# Designing a minibinder for a glycoside hydrolase family 65 C-terminal domain-containing protein

The target is a glycoside hydrolase family 65 C-terminal domain-containing protein from Bacillota.

Target sequence: MYRVGLEDILGFRVEKDKLFINPCIPKDWEGYSIRYTYGNAIYNIEVKNPDKVNKGVRKIIADGVVVKEGHINLVGDGVEHFVAVEM

Starting binder: DEEKLIKSIELFFVKKDDDGIKKIPIARFSIGEIGDHYYFKFELFEFDEDFKILEKAIIGLFVILLNEFVDNSEIEKFAEELKEFLKENQ

Predicted complex (target, then binder):
């Protein structure tokens, strides 16, 4: 139950090995970032809001690859991962 | 014994000014190990944004991290304890 209220602001949600990012932030925010440990791996998620919108995701790039599905698959592989989210 | 970080989640606010893009730390939750004991650490950093919005985000990060260690029935208890802690540090 508590997950719903917090998912409505940052839109950061983890379900098993899937990461969902659906931000809903003040439009004057430049963005936010999260450094998250998953097993022995680290995920650096940067959300950028260049067009000053309240919500929506235009593109997600995970480790240099455009993500076309609605989530990122988390892997505990001991590697540092970089996820860029453009609102 | 040496502290070992097991798991953490860190939230940053991103701000653009004359010097470029900055990441301003908001909060960090950590679960660590020292010897054969586990510990939880919460760090709240100074920030100048609307605390009400950030409070909800901070509690959310706490719940996400805890969800991997405690049953859902106990998460509500810990979330309420965090709310009280945040009120004391306003």
């Amino acid at each position: 139950m508590y997950r719903v209220g917090l998912e409505d602001i940052l839109g950061f949600r983890v379900e098993k090995d899937k990461l969902f990012i659906n931000p809903c932030i003040p439009k004057d925010w430049e963005g936010y970032s999260i450094r998250y440990t998953y097993g022995n791996a680290i995920y650096n998620i940067e959300v950028k809001n260049p067009d000053k919108v309240n919500k929506g995701v235009r593109k997600i790039i995970a480790d240099g690859v455009v993500v076309k599905e609605g989530h990122i698959n988390l892997v505990g592989d001991g590697v540092e991962h970089f996820v860029a989210v453009e609102m | 014994d040496e502290e070992k970080l097991i798991k953490s989640i860190e939230l940053f606010f991103v701000k653009k000014d004359d010097d470029g893009i900055k990441k301003i730390p908001i909060a960090r939750f950590s679960i660590g190990e020292i010897g054969d004991h586990y510990y939880f650490k919460f760090e709240l950093f100074e920030f100048d944004e609307d605390f009400k919005i950030l409070e909800k985000a901070i509690i959310g990060l706490f719940v996400i991290l805890l969800n991997e260690f405690v049953d859902n029935s106990e998460i509500e208890k810990f979330a309420e304890e965090l709310k009280e802690f945040l009120k004391e540090n306003q």

All structures and effects on binding here are computed, not measured, and reflect how a structure prediction model judges the interface.

## F12->V

Problem: Binder F12, in the first strand, lies against target S33 and forms a backbone hydrogen bond with it. Can valine do the same job?

Solution: The calculation disfavors F12->V, and the binder has no reliable placement. Valine can still make backbone bonds, so the larger ring probably contributes something of its own.

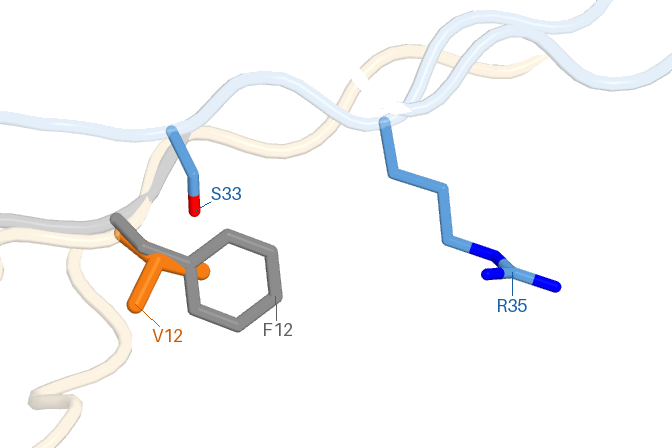
F12->V near target S33 and R35, with the old side chain gray, the new one orange and target residues blue. The close-ups each come from a single predicted structure, whose polar contacts are dashed; a bond that most other predictions lack is treated as absent in the text.

## F12->P

Problem: What if proline takes this same position opposite target S33?

Solution: F12->P is strongly disfavored, with no dependable bound arrangement. Proline removes the ring and also the backbone NH, which likely disrupts strand pairing.

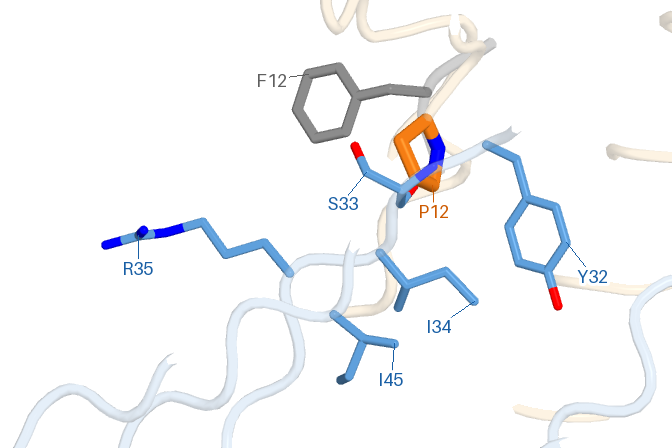
F12->P, overlaid on the parent's pose, with target Y32, S33, I34 and R35.

## L11->E and K15->S

Problem: In the same strand, binder L11 contacts target L10, while binder K15 only grazes target E30. How do glutamate and serine fare together?

Solution: The calculation goes heavily against the pair and cannot place the binder with confidence. Burying a charge beside leucine is a plausible cause, though neither mutation is tested alone.

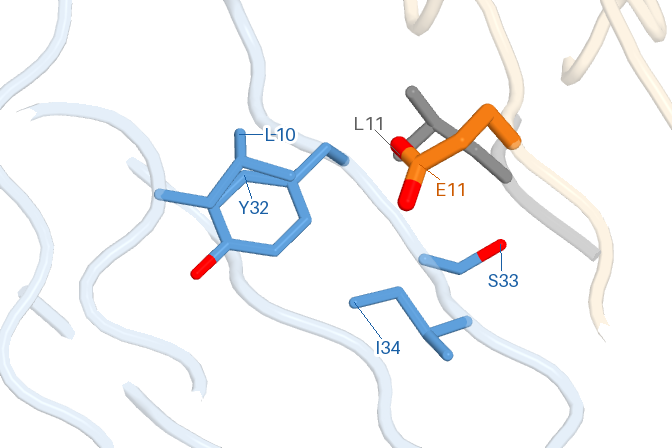
L11->E, overlaid on the parent's pose, with target L10, Y32, S33 and I34.

## I9->F

Problem: Binder I9, also in the first strand, nestles against target F12, I34 and Y36. Does phenylalanine suit this hydrophobic patch?

Solution: I9->F is disfavored, and the docking becomes uncertain. The patch may fit a compact, branched side chain better than a broad ring.

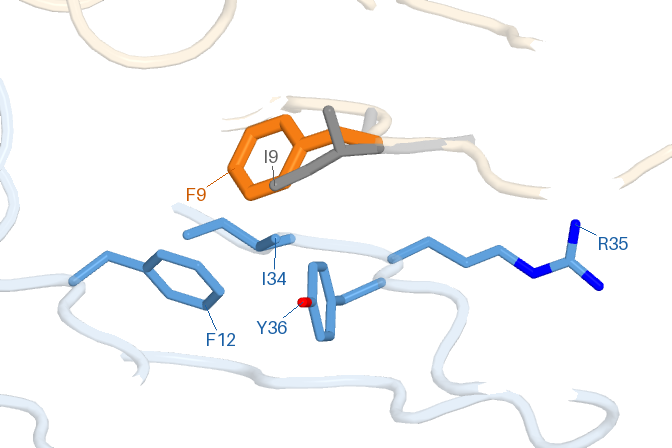
I9->F beside target F12, I34, R35 and Y36.

## V14->F

Problem: Farther along the strand, binder V14 touches target G31 and Y32 and bonds to G31 through the backbone. What does phenylalanine do here?

Solution: The calculation favors V14->F, making this design the parent. The ring keeps those contacts and adds target E30, S33, E46 and K48. Binder F13 gains target Y32, while binder L54 leaves target W29. Since G31 has no side chain, there is probably room above it for a large residue.

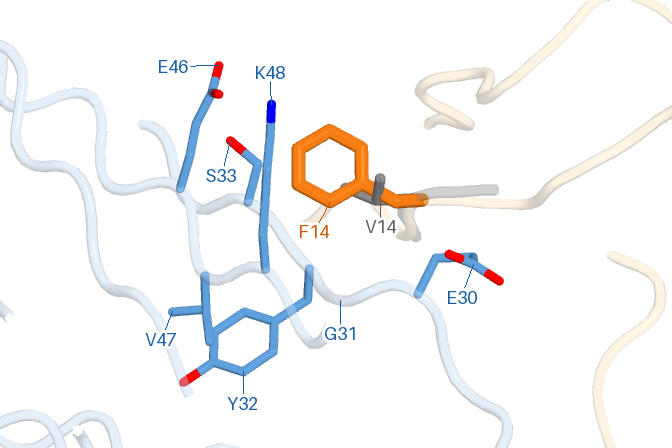
V14->F among target E30, G31, Y32, S33, E46 and K48.

## E10->R

Problem: Binder E10, in mid-strand, meets target R35 through backbone pairing, side-chain contact and a salt bridge. What follows from reversing its charge?

Solution: E10->R is sharply disfavored, leaving no trustworthy model of the complex. Two arginines facing each other likely repel.

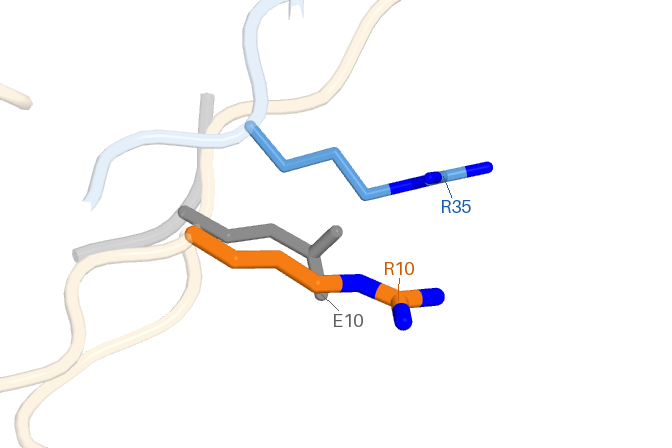
E10->R opposite target R35.

## F14->Y and G60->W

Problem: Binder F14 covers target E30 through S33, plus E46 and K48. Binder G60, in the first helix, just brushes target L6. What do tyrosine and tryptophan bring?

Solution: The calculation is indifferent, so the parent stays. Tyrosine adds a hydrogen bond to target E46, while binder K23 loses its salt bridge to that residue. Tryptophan contacts target L6 and D8 and hydrogen bonds to D8 and the target F12 backbone. Gains and losses may cancel, but the two mutations cannot be separated.

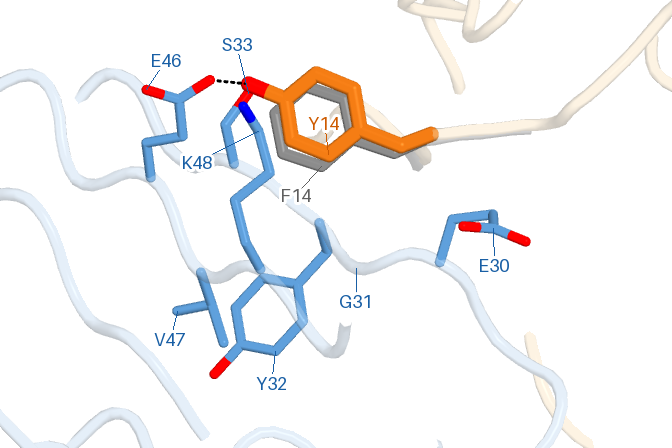
F14->Y among target G31, Y32, S33, E46 and K48.

## A57->L

Problem: Binder A57, in the first helix, rests on target L10. Does a larger hydrophobic side chain matter?

Solution: A57->L is neither favored nor disfavored, and is dropped. Leucine finds no partner beyond target L10, so alanine seems sufficient.

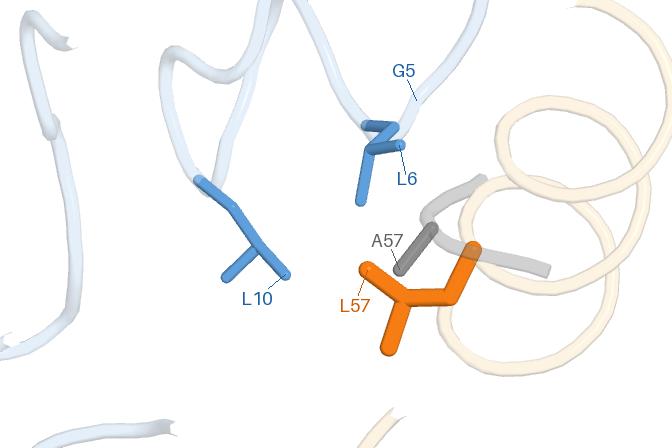
A57->L near target G5, L6 and L10.

## F13->Y

Problem: Binder F13, in the first strand, sits against target W29 and Y32. What happens when its ring gains a hydroxyl?

Solution: The calculation disfavors F13->Y. Tyrosine loses target W29 and only skims G31 and Y32. Binder L11 also loses target Y32, although binder L54 regains W29. The polar tip may fit poorly in this aromatic corner.

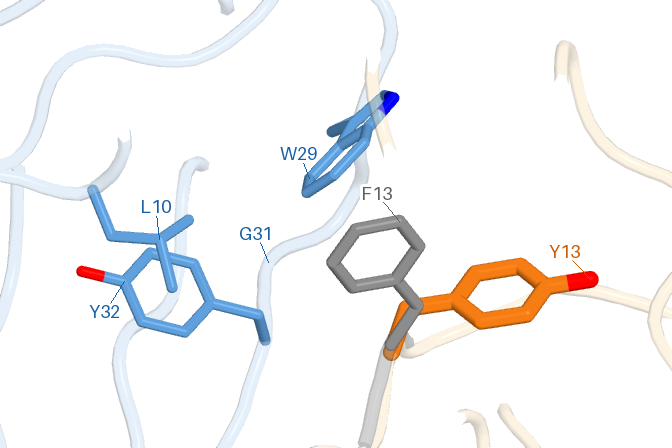
F13->Y near target L10, W29, G31 and Y32.

## K56->P and A57->P

Problem: Binder K56 touches target V4 and I9, and binder A57 touches target L10. How does the first helix respond to proline at both positions?

Solution: This design is heavily disfavored, and its position on the target is unresolved. Consecutive prolines probably break the helix that presents these contacts.

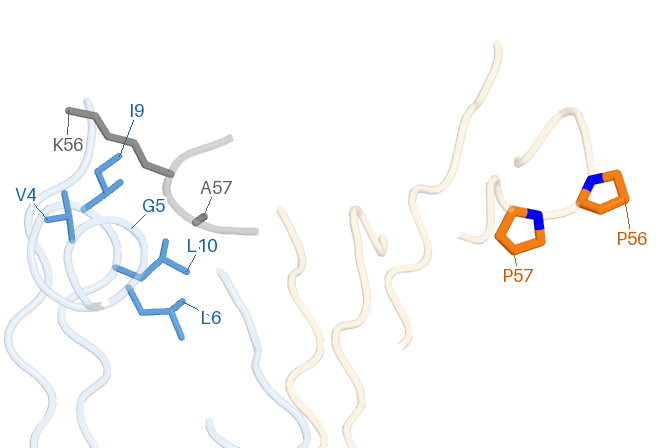
K56->P and A57->P, overlaid on the parent's pose, with target V4, I9 and L10.

## F13->I

Problem: The parent still has F13 against target W29 and Y32. How does isoleucine compare?

Solution: F13->I is favored and carried forward. Isoleucine keeps target W29, binder F14 gains a backbone bond to target E30, and binder K15 reaches target W29 and forms a salt bridge with D28. A smaller, strand-friendly residue may let the pairing extend. The binder's E10 and K23 lose their salt bridges to target R35 and E46, suggesting that neither bridge is essential.

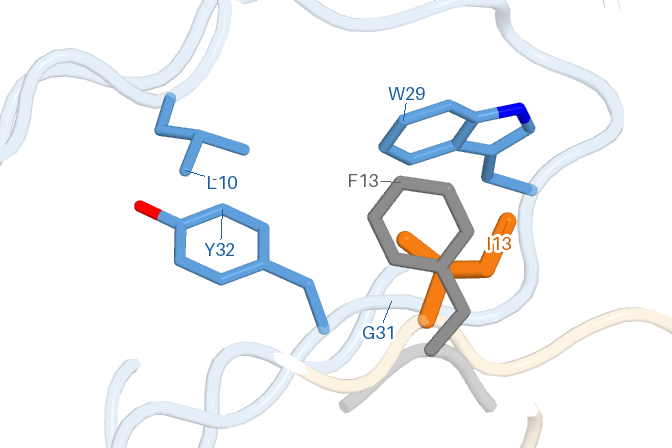
F13->I near target L10, W29, G31 and Y32.

## G60->N and E76->P

Problem: Binder G60 now has no consistent target partner, and binder E76, in the second helix, only grazes target Y2. What do asparagine and proline do, respectively?

Solution: The calculation favors the pair, and both enter the parent. N60 hydrogen bonds to target D8, while P76 makes no lasting contact. Binder K7, F51 and L54 pick up target T37, W29 and I9, respectively, and binder K15 loses its bridge to D28. The added contacts may help, but neither mutation can claim the credit alone.

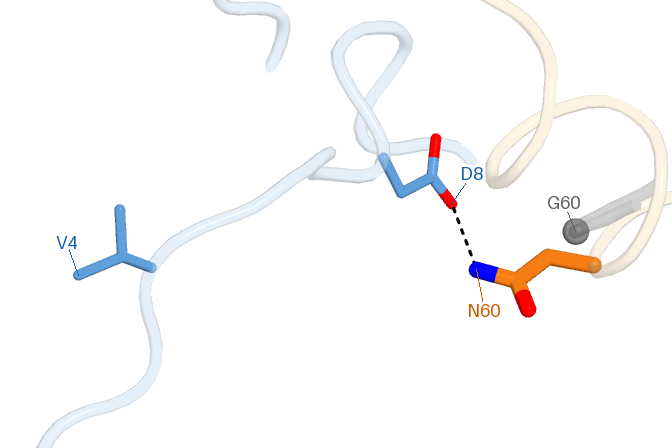
G60->N near target V4 and D8.

## K56->R

Problem: Binder K56 now lies along target E7 and D8. Does arginine differ from lysine beside this acidic loop?

Solution: The calculation shows no real preference, and K56 stays. Arginine adds target L6, but binder K7 loses target T37 and binder E68 loses its hydrogen bond to target Y36. Either long, positive side chain seems acceptable.

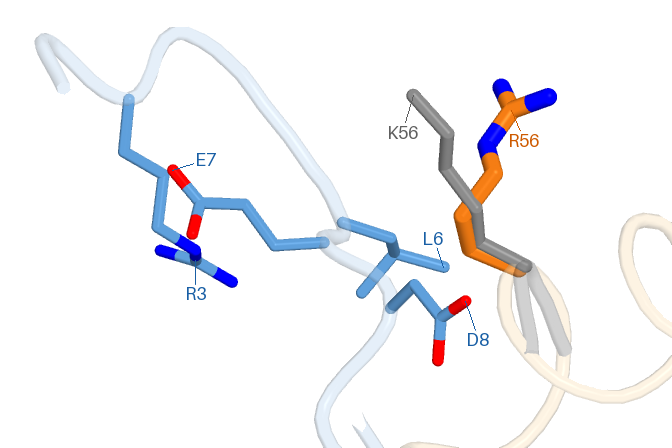
K56->R beside target R3, L6, E7 and D8.

## E55->A

Problem: Binder E55, in the first helix, leans on target L6. What does trimming it to alanine do?

Solution: E55->A is disfavored. Alanine has no steady target contact, and binder K7 again loses target T37. Glutamate's carbon chain may provide useful cover for L6.

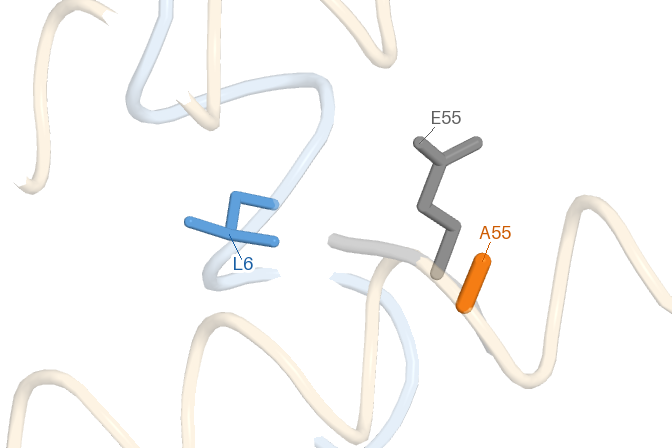
E55->A next to target L6.

## S8->T

Problem: Binder S8, early in the first strand, hydrogen bonds to target T37, including backbone to backbone. What does threonine change?

Solution: S8->T comes out about even in the calculation and is not kept. Threonine adds a hydrogen bond to target T37, while binder I53 loses target P26. The backbone pairing, shared by both residues, probably matters most.

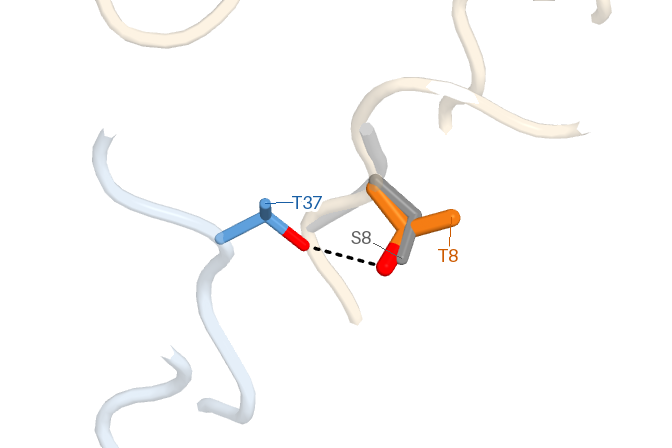
S8->T opposite target T37.

## S8->T and F14->R

Problem: Binder S8 pairs with target T37, while binder F14 pairs with target E30 and G31 and also touches Y32, S33 and K48. What if threonine at 8 accompanies arginine at 14?

Solution: The calculation favors neither design over the other, so the parent remains. Both positions keep their backbone bonds. Arginine loses target S33 and forms a salt bridge with E46, but sits near the like-charged K48. Attraction and repulsion may offset, and reach may matter more than aromaticity here.

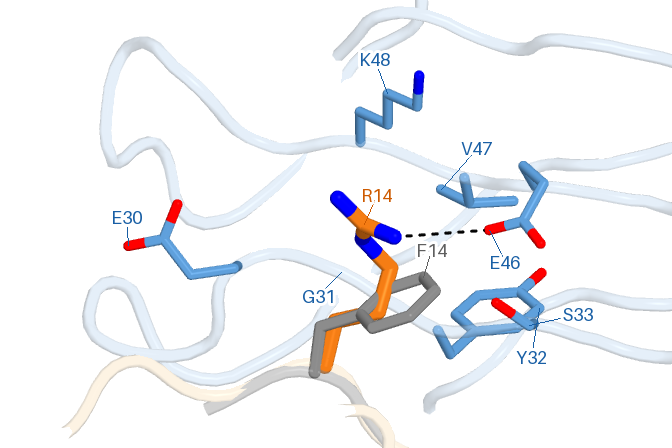
F14->R among target E30, G31, Y32, E46 and K48.

## K7->G

Problem: Binder K7, in the first strand, lies against target T37. What happens without its side chain?

Solution: K7->G is favored by the calculation and is kept. Glycine hardly reaches target T37, and binder E68 loses its hydrogen bond to target Y36. These contacts do not explain the gain.

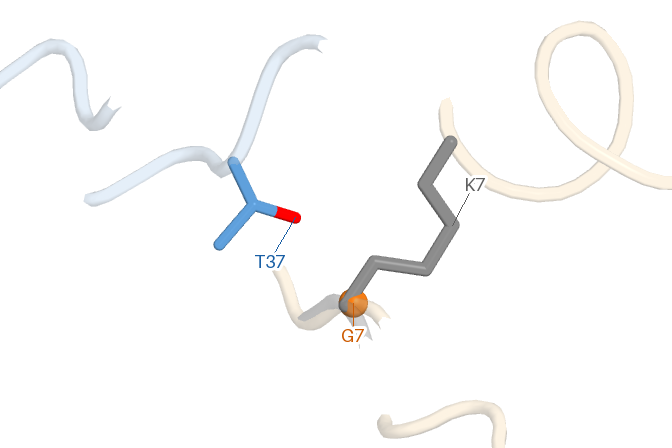
K7->G beside target T37.

## The final design

The best design carries K7->G, F13->I, V14->F, G60->N and E76->P. The calculation strongly favors it over the start and predicts its interface with confidence.

Final binder: DEEKLIGSIELFIFKKDDDGIKKIPIARFSIGEIGDHYYFKFELFEFDEDFKILEKAIINLFVILLNEFVDNSEIPKFAEELKEFLKENQ

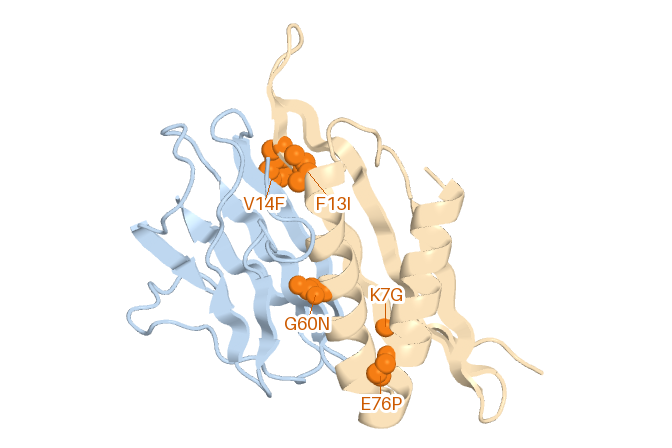
The final complex, with the target pale blue, the binder pale orange and the mutated side chains as orange spheres.

## What this target wants

The predictions favor a binder strand whose positions 8, 10, 12 and 14 pair through the backbone with target T37, R35, S33 and G31/E30. Serine or threonine serves at 8, glutamate at 10 and phenylalanine at 12. Position 14 prefers a large side chain: phenylalanine beats valine, and tyrosine and arginine appear tolerated in paired mutations. The intervening binder residues I9, L11 and I13 supply compact hydrophobic groups for target Y36, I34, Y32, L10 and W29. Glycine is preferred to lysine at 7.

In the modelled first helix, binder I53, L54, A57, L61 and I64 cover target W29, L10, F12 and their neighbors. The predictions also favor keeping glutamate at binder 55, lysine or arginine at 56, and N60, which bonds to target D8, together with P76.

They argue against proline in the pairing strand or at 56 and 57 together, arginine facing target R35, phenylalanine at 9, valine at 12, tyrosine at 13 and, less certainly, a charge at 11.